The target was the fibronectin type-III domain of human receptor-type tyrosine-protein phosphatase mu.

Target sequence: PGAVPTESIQGSTFEEKIFLQWREPTQTYGVITLYEITYKAVSSFDPEIDLSNQSGRVSKLGNETHFLFFGLYPGTTYSFTIRASTAKGFGPPATNQFTTKISAPS

Starting minibinder sequence: DEELDHFFYPINDNGEPRQMAILLVLYKGKYVVVIIEVGLEFAEEAEFDDEEKARKFFNKVVSIVKNNPDLKEKVRKAVKEARQ

Predicted starting complex, target first:
Amino acid sequence: PGAVPTESIQGSTFEEKIFLQWREPTQTYGVITLYEITYKAVSSFDPEIDLSNQSGRVSKLGNETHFLFFGLYPGTTYSFTIRASTAKGFGPPATNQFTTKISAPS
Amino acid sequence: DEELDHFFYPINDNGEPRQMAILLVLYKGKYVVVIIEVGLEFAEEAEFDDEEKARKFFNKVVSIVKNNPDLKEKVRKAVKEARQ
């Protein structure tokens, strides 16, 4: 299939969560059976956070275009890469970044 | 860690379409109901030790969303009551 449209990759951000949504590629070339999402922390406002272990991979069925990431660090920028797949394999990746909120004790 | 259920609802508030997402998840041994208005800074959550209680609350929030198009205050009230 084609790439997930980058502009469709949206993140609703919280202090320790990001709710990720996306849309199916405009040209699927078959039935989308799977989405693979990889994420990693790329920067944080807190210098004591070890970014090297803040990464992962999630698979979703082809009819699911959302995922809620829990357990994230506040004030931290995460890069999300999504690939759609048909029976013939994965298409090109699409990437976007979102930054969790900093705690608001005010 | 696992999503157990979800509900998405189109909301037309102030003439602009919006979407509510209500998720029931199992996270680190807790059942959590998360309520999000997508694209806005509205988010509430309630944790439960018992799946049946969490699912009952999830269904209550889904019902509120379906039956009440101006629902932020009512959802926040329900979450506050569940936290007590």

All structures and outcomes were computed from models of the binding interface, not measured.

## Mutant 1: p.Leu40Met

Binder loop residue Leu40 had no assignable contacts, because the starting design could not be placed reliably on the target. With methionine there, the design ranked about the same and its placement stayed uncertain. The starting design remained the parent.

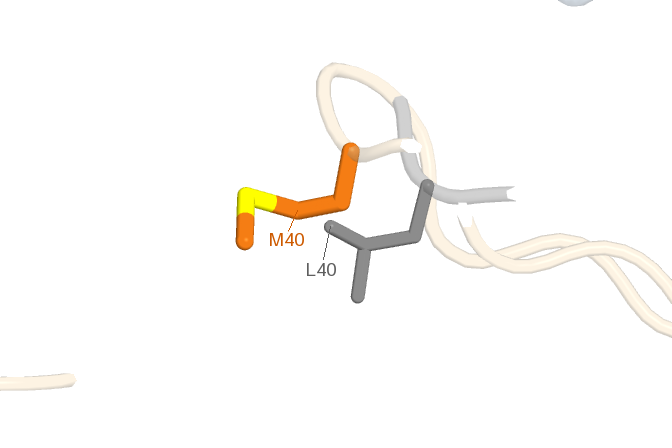
The p.Leu40Met site, with the old side chain gray and the new one orange; target residues, blue in close-ups, were too distant to draw. Throughout, dashed lines are the polar contacts of just the one model drawn; a bond that most other predictions lack is treated as absent in the text.

## Mutant 2: p.Glu45Asp + p.Asn68Tyr

Neither Glu45, in binder strand 4, nor loop residue Asn68 had defined contacts in the parent. The pair of substitutions was predicted to improve binding, and this mutant became the parent. It adopted a well-defined pose in which Asp45 formed a salt bridge with target Lys17, while Tyr68 made no consistent target contact. The charge pair may have helped position the binder, but neither substitution was tested alone.

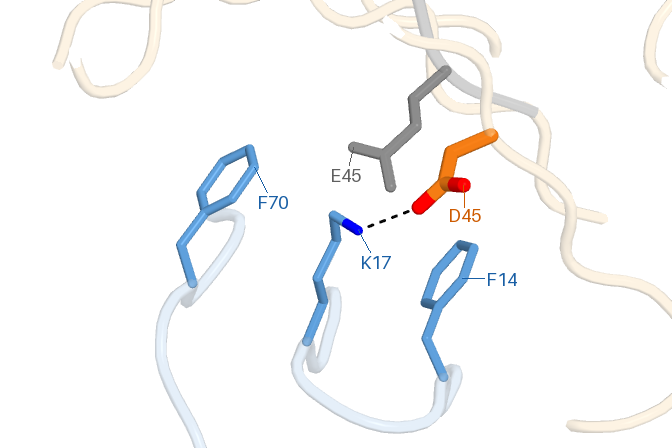
The p.Glu45Asp substitution beside target Phe14, Lys17 and Phe70.

## Mutant 3: p.Asp1Lys + p.Val38Ile + p.Asp45Leu

In the parent, Asp1 had no stable target contact, loop residue Val38 rested against target Gln21, and Asp45 paired with target Lys17. The mutant underperformed in silico and was dropped. It could no longer be placed reliably. Leucine cannot form a salt bridge, which offered a plausible explanation, although the other substitutions may have contributed.

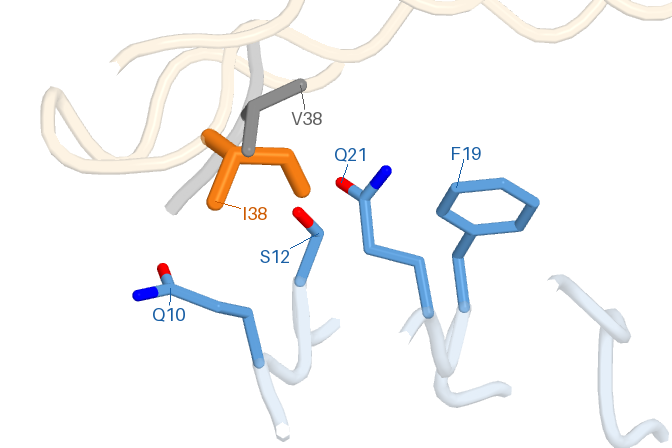
The p.Val38Ile substitution with target Gln10, Ser12, Phe19 and Gln21.

## Mutant 4: p.Ile36Val + p.Leu40Phe + p.Ala43Gly

Binder Ile36, in strand 3, lay against target Phe14 and Phe19, and Ala43, in strand 4, also met Phe14; Leu40 had no steady partner. Predicted affinity was essentially unchanged, so the parent was kept. Val36 contacted target Ser12 and both aromatic rings, Gly43 only grazed Phe14, and Phe40 stayed unengaged. Smaller side chains thus seemed tolerable at binder positions 36 and 43.

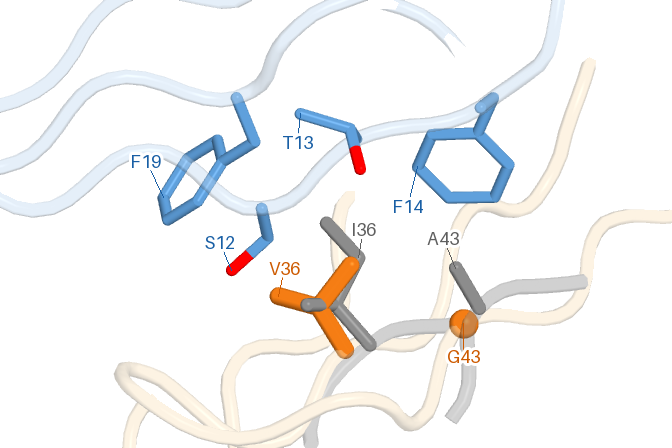
The p.Ile36Val + p.Ala43Gly substitutions with target Ser12, Thr13, Phe14 and Phe19.

## Mutant 5: p.Leu26Tyr

Leu26, in binder strand 2, made no lasting contact with the target. Tyrosine was predicted to be harmless but was not retained. It also stayed out of the interface, which probably explained the neutral result, although binder Val32 gained contact with target Phe70.

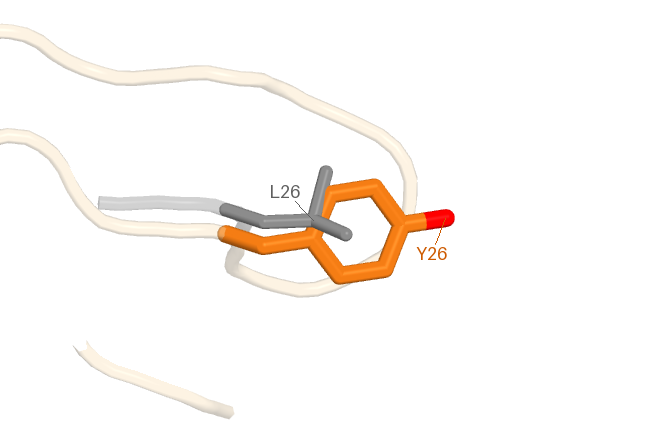
The p.Leu26Tyr site, with no target residue near enough to draw.

## Mutant 6: p.Glu3Trp + p.Phe8Arg

Both positions lay in binder strand 1, where Glu3 touched and hydrogen-bonded to target His66, and Phe8 packed against target Phe19 and His66. The combination was predicted to impair binding and was rejected. No dependable pose remained. Replacing a hydrogen-bond acceptor with a bulky ring, or putting a charge where an aromatic ring had packed, could each have been responsible.

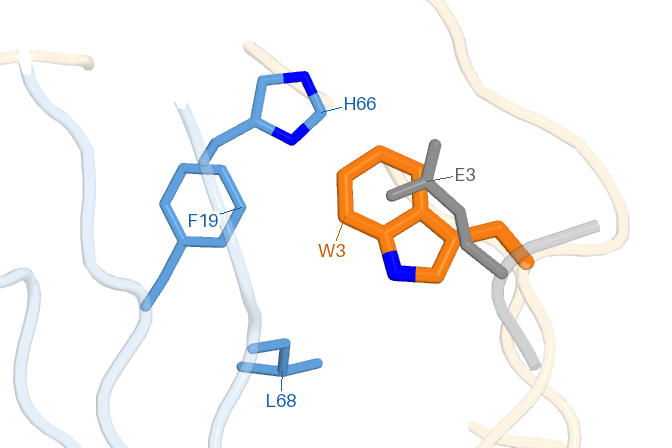
The p.Glu3Trp substitution near target Phe19, His66 and Leu68.

## Mutant 7: p.Leu23Lys + p.Ala43Ser + p.Glu44Lys

Leu23, in binder strand 2, contacted target Phe19; in strand 4, Ala43 sat against target Phe14 and Glu44 just brushed it. This mutant ranked far lower than the parent and was discarded. Its position on the target was unresolved. More polar side chains at positions 23 and 43 probably suited the aromatic surface poorly, but their effects could not be separated from the charge reversal at 44.

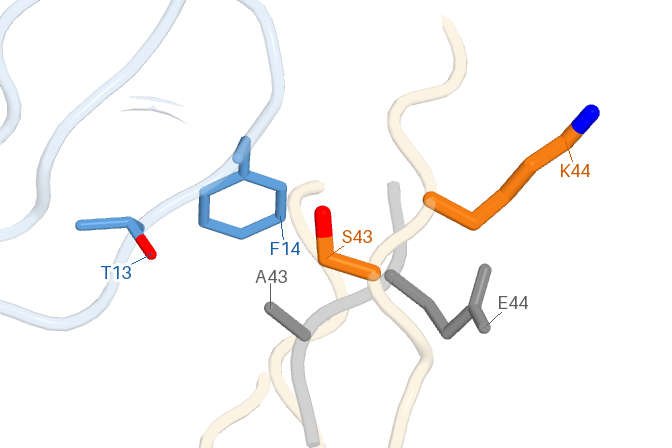
The p.Ala43Ser + p.Glu44Lys substitutions, laid onto the parent's pose, with target Thr13 and Phe14.

## Mutant 8: p.Leu23Gln

Binder Leu23, the neighbor of target Phe19, was next replaced on its own. Predicted affinity was lower, and leucine was kept. Again the binder lacked a reliable pose. Because even an uncharged polar residue was unfavorable, this position appeared to need a hydrophobic side chain, consistent with the lysine-containing mutant 7.

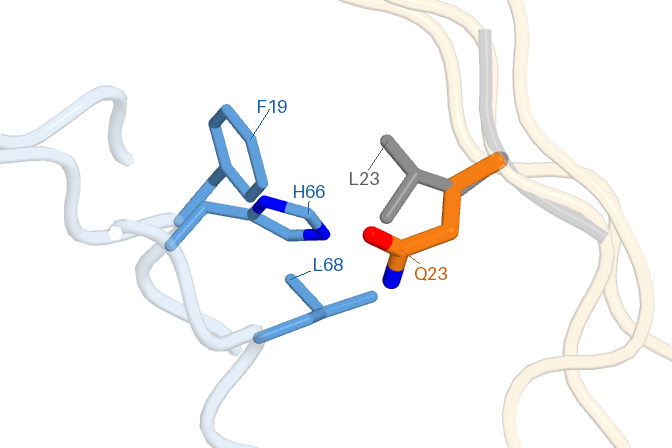
The p.Leu23Gln substitution, laid onto the parent's pose, with target Phe19, His66 and Leu68.

## Mutant 9: p.Val34Glu

Val34, in binder strand 3, packed against target Phe14 and Leu68. The mutant ranked level with the parent and did not replace it. In a shifted pose, Glu34 formed a salt bridge with target Lys17 and touched Leu68 and Phe70. Binder Glu3 gained a salt bridge to target Lys60, Arg18 a backbone hydrogen bond to target Gln21, and Leu23 contact with target Leu68, while Val38 left target Gln21. The rearrangement apparently traded one set of interactions for another of similar value.

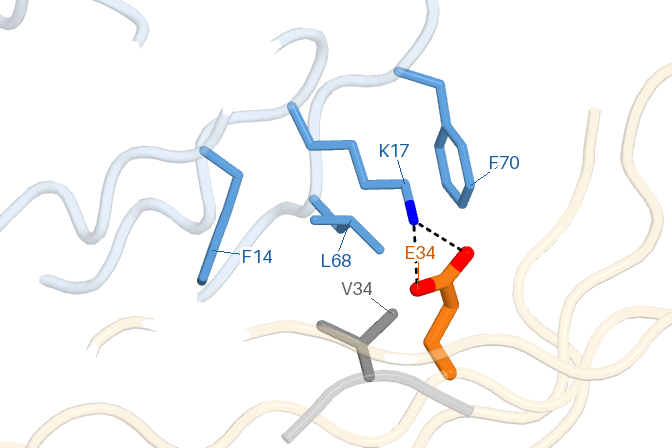
The p.Val34Glu substitution among target Phe14, Lys17, Leu68 and Phe70.

## Mutant 10: p.Val38Leu

Binder loop residue Val38 leaned on target Gln21. Leucine made no appreciable difference to predicted binding and was not carried forward. The longer side chain reached target Phe19 as well as Gln21, and binder Asp45 gained contact with target Phe14. Extra contact alone was evidently not enough to raise the ranking.

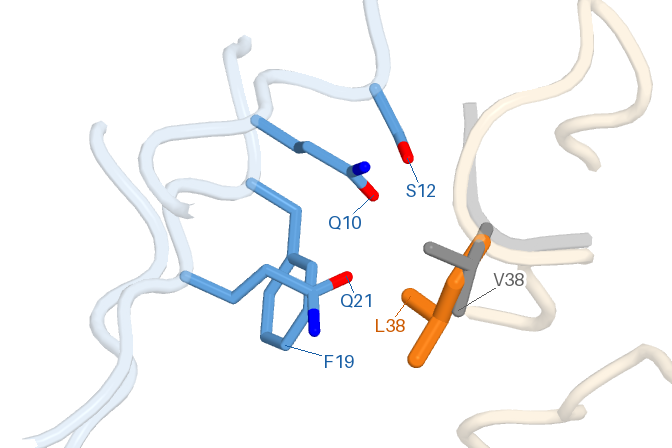
The p.Val38Leu substitution with target Gln10, Ser12, Phe19 and Gln21.

## Mutant 11: p.Asp1Ser + p.Val25Thr + p.Phe58Tyr

Val25, in binder strand 2, touched target Phe70, whereas N-terminal Asp1 and Phe58, in helix 1, had no regular target contacts. Together the substitutions were predicted to be helpful, giving a new parent. Ser1 now lay against target Phe70, Thr25 preserved the contact with that ring, and Tyr58 remained outside the interface. A small, uncharged first residue may have approached the ring more readily, but no mutant isolated its contribution.

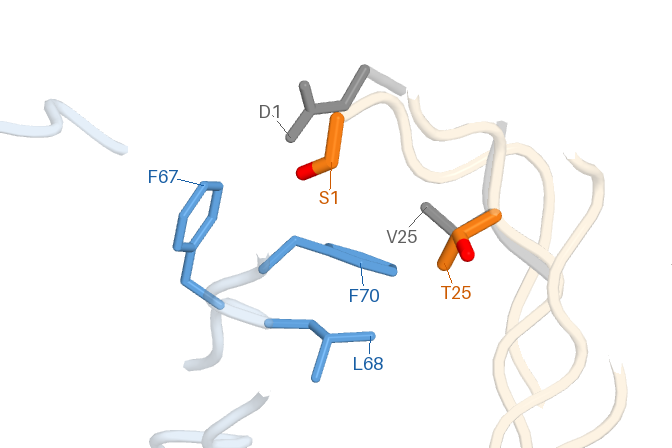
The p.Asp1Ser + p.Val25Thr substitutions with target Phe67, Leu68 and Phe70.

## Mutant 12: p.Thr25Glu + p.Asp45Glu

Binder Thr25 contacted target Phe70, and Asp45 touched target Phe14 while pairing with Lys17. The changes were neutral in silico, and the parent stood. Glu25 reached target Leu68 and Phe70, Glu45 kept the salt bridge but not the Phe14 contact, and binder Ile36 lost touch with target Ser12. Either acidic residue therefore seemed workable at position 45 in this background, which cautioned against crediting mutant 2 to aspartate alone.

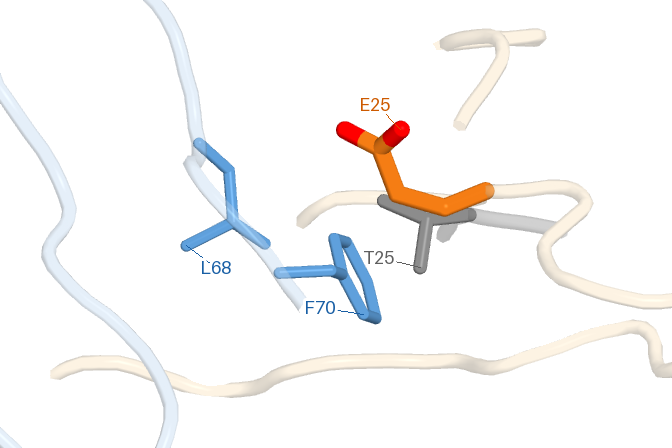
The p.Thr25Glu substitution beside target Leu68 and Phe70.

## Mutant 13: p.Ile64Leu

Ile64, in binder helix 1, had no persistent target contact. The ranking was about the same with leucine, and the parent was retained. Leu64 did not engage the target either, so this conservative exchange probably left the binding surface undisturbed.

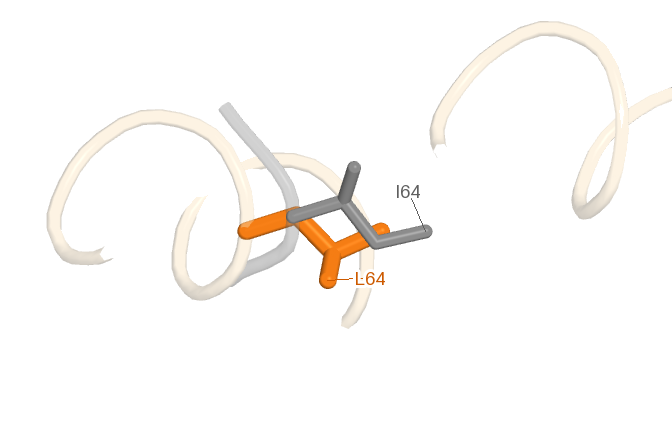
The p.Ile64Leu site, with no target residue within drawing range.

## Mutant 14: p.Val32Ile

Val32, in binder strand 3, rested on target Phe70. The substitution was predicted to be harmless, though it was not adopted. Ile32 met the same ring, suggesting that there was room for a slightly larger hydrophobic side chain but little to gain from it.

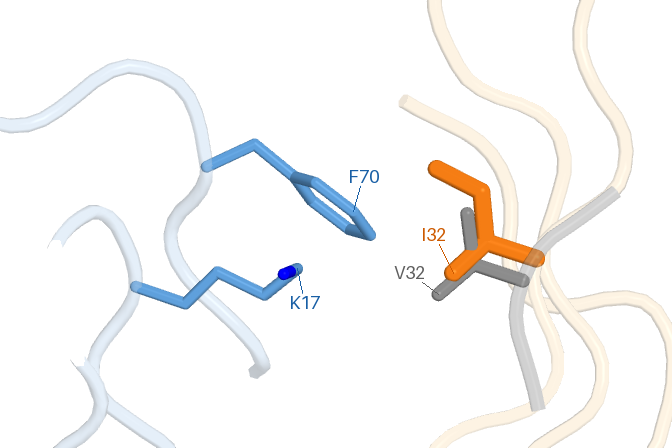
The p.Val32Ile substitution near target Lys17 and Phe70.

## Mutant 15: p.Glu3Asn

Glu3, in binder strand 1, lay against target His66 and hydrogen-bonded to it. Asparagine was predicted to be harmful and was rejected. Asn3 scarcely reached the histidine, probably because it was shorter, and it also lacked glutamate's charge. Binder Ser1 gained a hydrogen bond to the backbone of target Leu68, and binder Leu23 gained contact with that residue, but these apparently did not compensate.

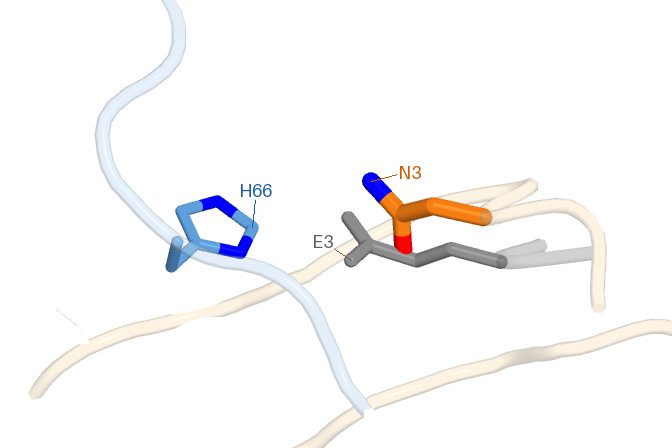
The p.Glu3Asn substitution with target His66.

## Mutant 16: p.Phe8Asn

The ring of binder Phe8, in strand 1, packed against target Phe19 and His66. The mutant ranked lower, leaving the parent in place. Asn8 made no sustained target contact. A small polar amide presumably could not replace the broad aromatic surface, in line with mutant 6, which had also lost this ring.

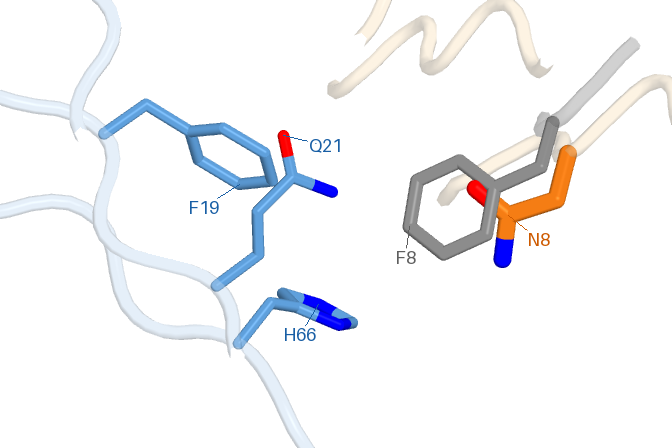
The p.Phe8Asn substitution with target Phe19, Gln21 and His66.

## Mutant 17: p.Ile36Ala

Ile36, in binder strand 3, contacted target Ser12, Phe14 and Phe19. The alanine mutant outperformed the parent in silico and replaced it. Ala36 only skimmed target Ser12 and Phe19, but binder Gly39 gained a backbone hydrogen bond to target Gln10. Removing bulk may have let the neighboring backbone settle closer to the target strand. Valine, a smaller trim made alongside other substitutions in mutant 4, had brought no such benefit.

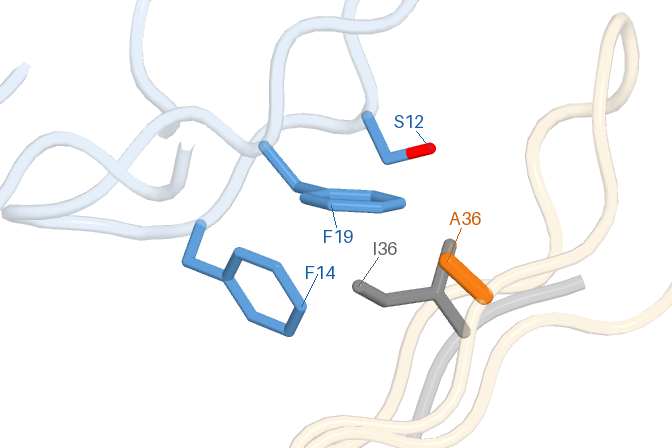
The p.Ile36Ala substitution with target Ser12, Phe14 and Phe19.

## Mutant 18: p.Leu71Phe

Leu71, in binder helix 2, made no stable contact with the target. Predicted affinity was far higher with phenylalanine, and the substitution was kept. Phe71 also stayed out of the interface. Elsewhere, binder Glu3 gained packing against target His66 and Val34 against target Lys17; binder Glu37 formed a backbone hydrogen bond to target Ser12, while that from Gly39 to target Gln10 disappeared. The larger ring may have adjusted the binder's internal packing, but the contacts did not explain the size of the gain.

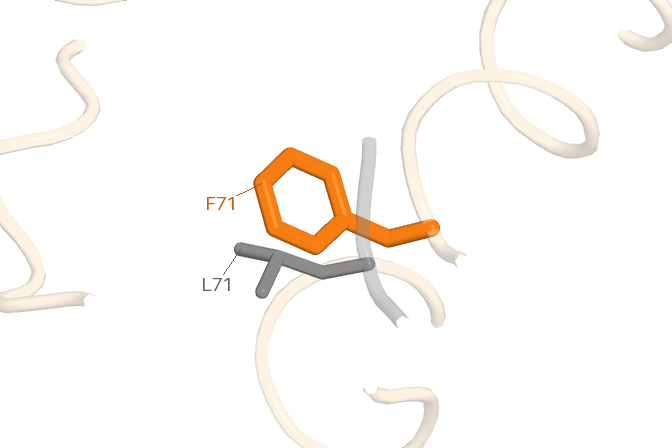
The p.Leu71Phe site, with no target residue close enough to show.

## Final design and interface preferences

Mutant 18 was the best design overall, ranking far higher than the start and having a confidently predicted interface. It carried p.Asp1Ser + p.Val25Thr + p.Ile36Ala + p.Glu45Asp + p.Phe58Tyr + p.Asn68Tyr + p.Leu71Phe.

Final sequence: SEELDHFFYPINDNGEPRQMAILLTLYKGKYVVVIAEVGLEFAEDAEFDDEEKARKFYNKVVSIVKNYPDFKEKVRKAVKEARQ

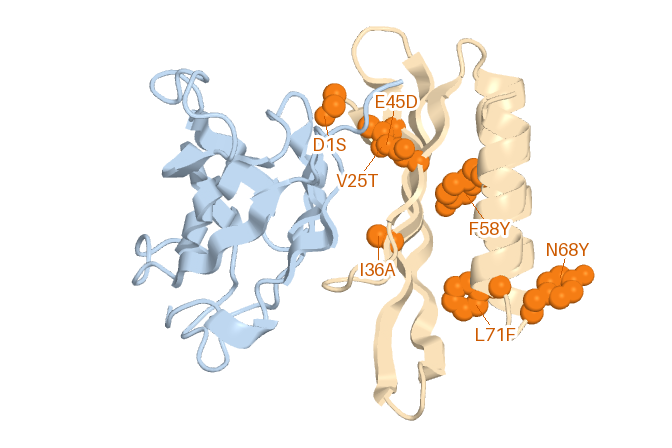
The final complex, with the target pale blue, the binder pale orange and side chains that differ from the start as orange spheres.

The predictions favored a largely hydrophobic sheet covering target Phe14, Phe19, Leu68 and Phe70. Binder Phe8, Ala21, Leu23 and Val38 surrounded target Phe19, with the clearest support for an aromatic ring at position 8 and a nonpolar side chain at 23. Binder Val34 and Ala43 covered target Phe14, while Ser1, Thr25, Tyr27 and Val32 met target Phe70. Binder positions 25, 32, 34 and 38 each tolerated an alternative.

Around this patch, the models favored a long acidic side chain at binder position 3 for target His66, and either acid at 45 for target Lys17. Binder Gln19 hydrogen-bonded to target Gln21, and backbone hydrogen bonds linked binder Glu37 and Gly39 to target Ser12 and binder Glu41 to target Lys101. A small residue was preferred at binder position 36, as was phenylalanine at 71, outside the interface. The predictions argued against polar residues at 8 or 23, a short neutral amide at 3 and, less certainly, removal of the negative charge at 45.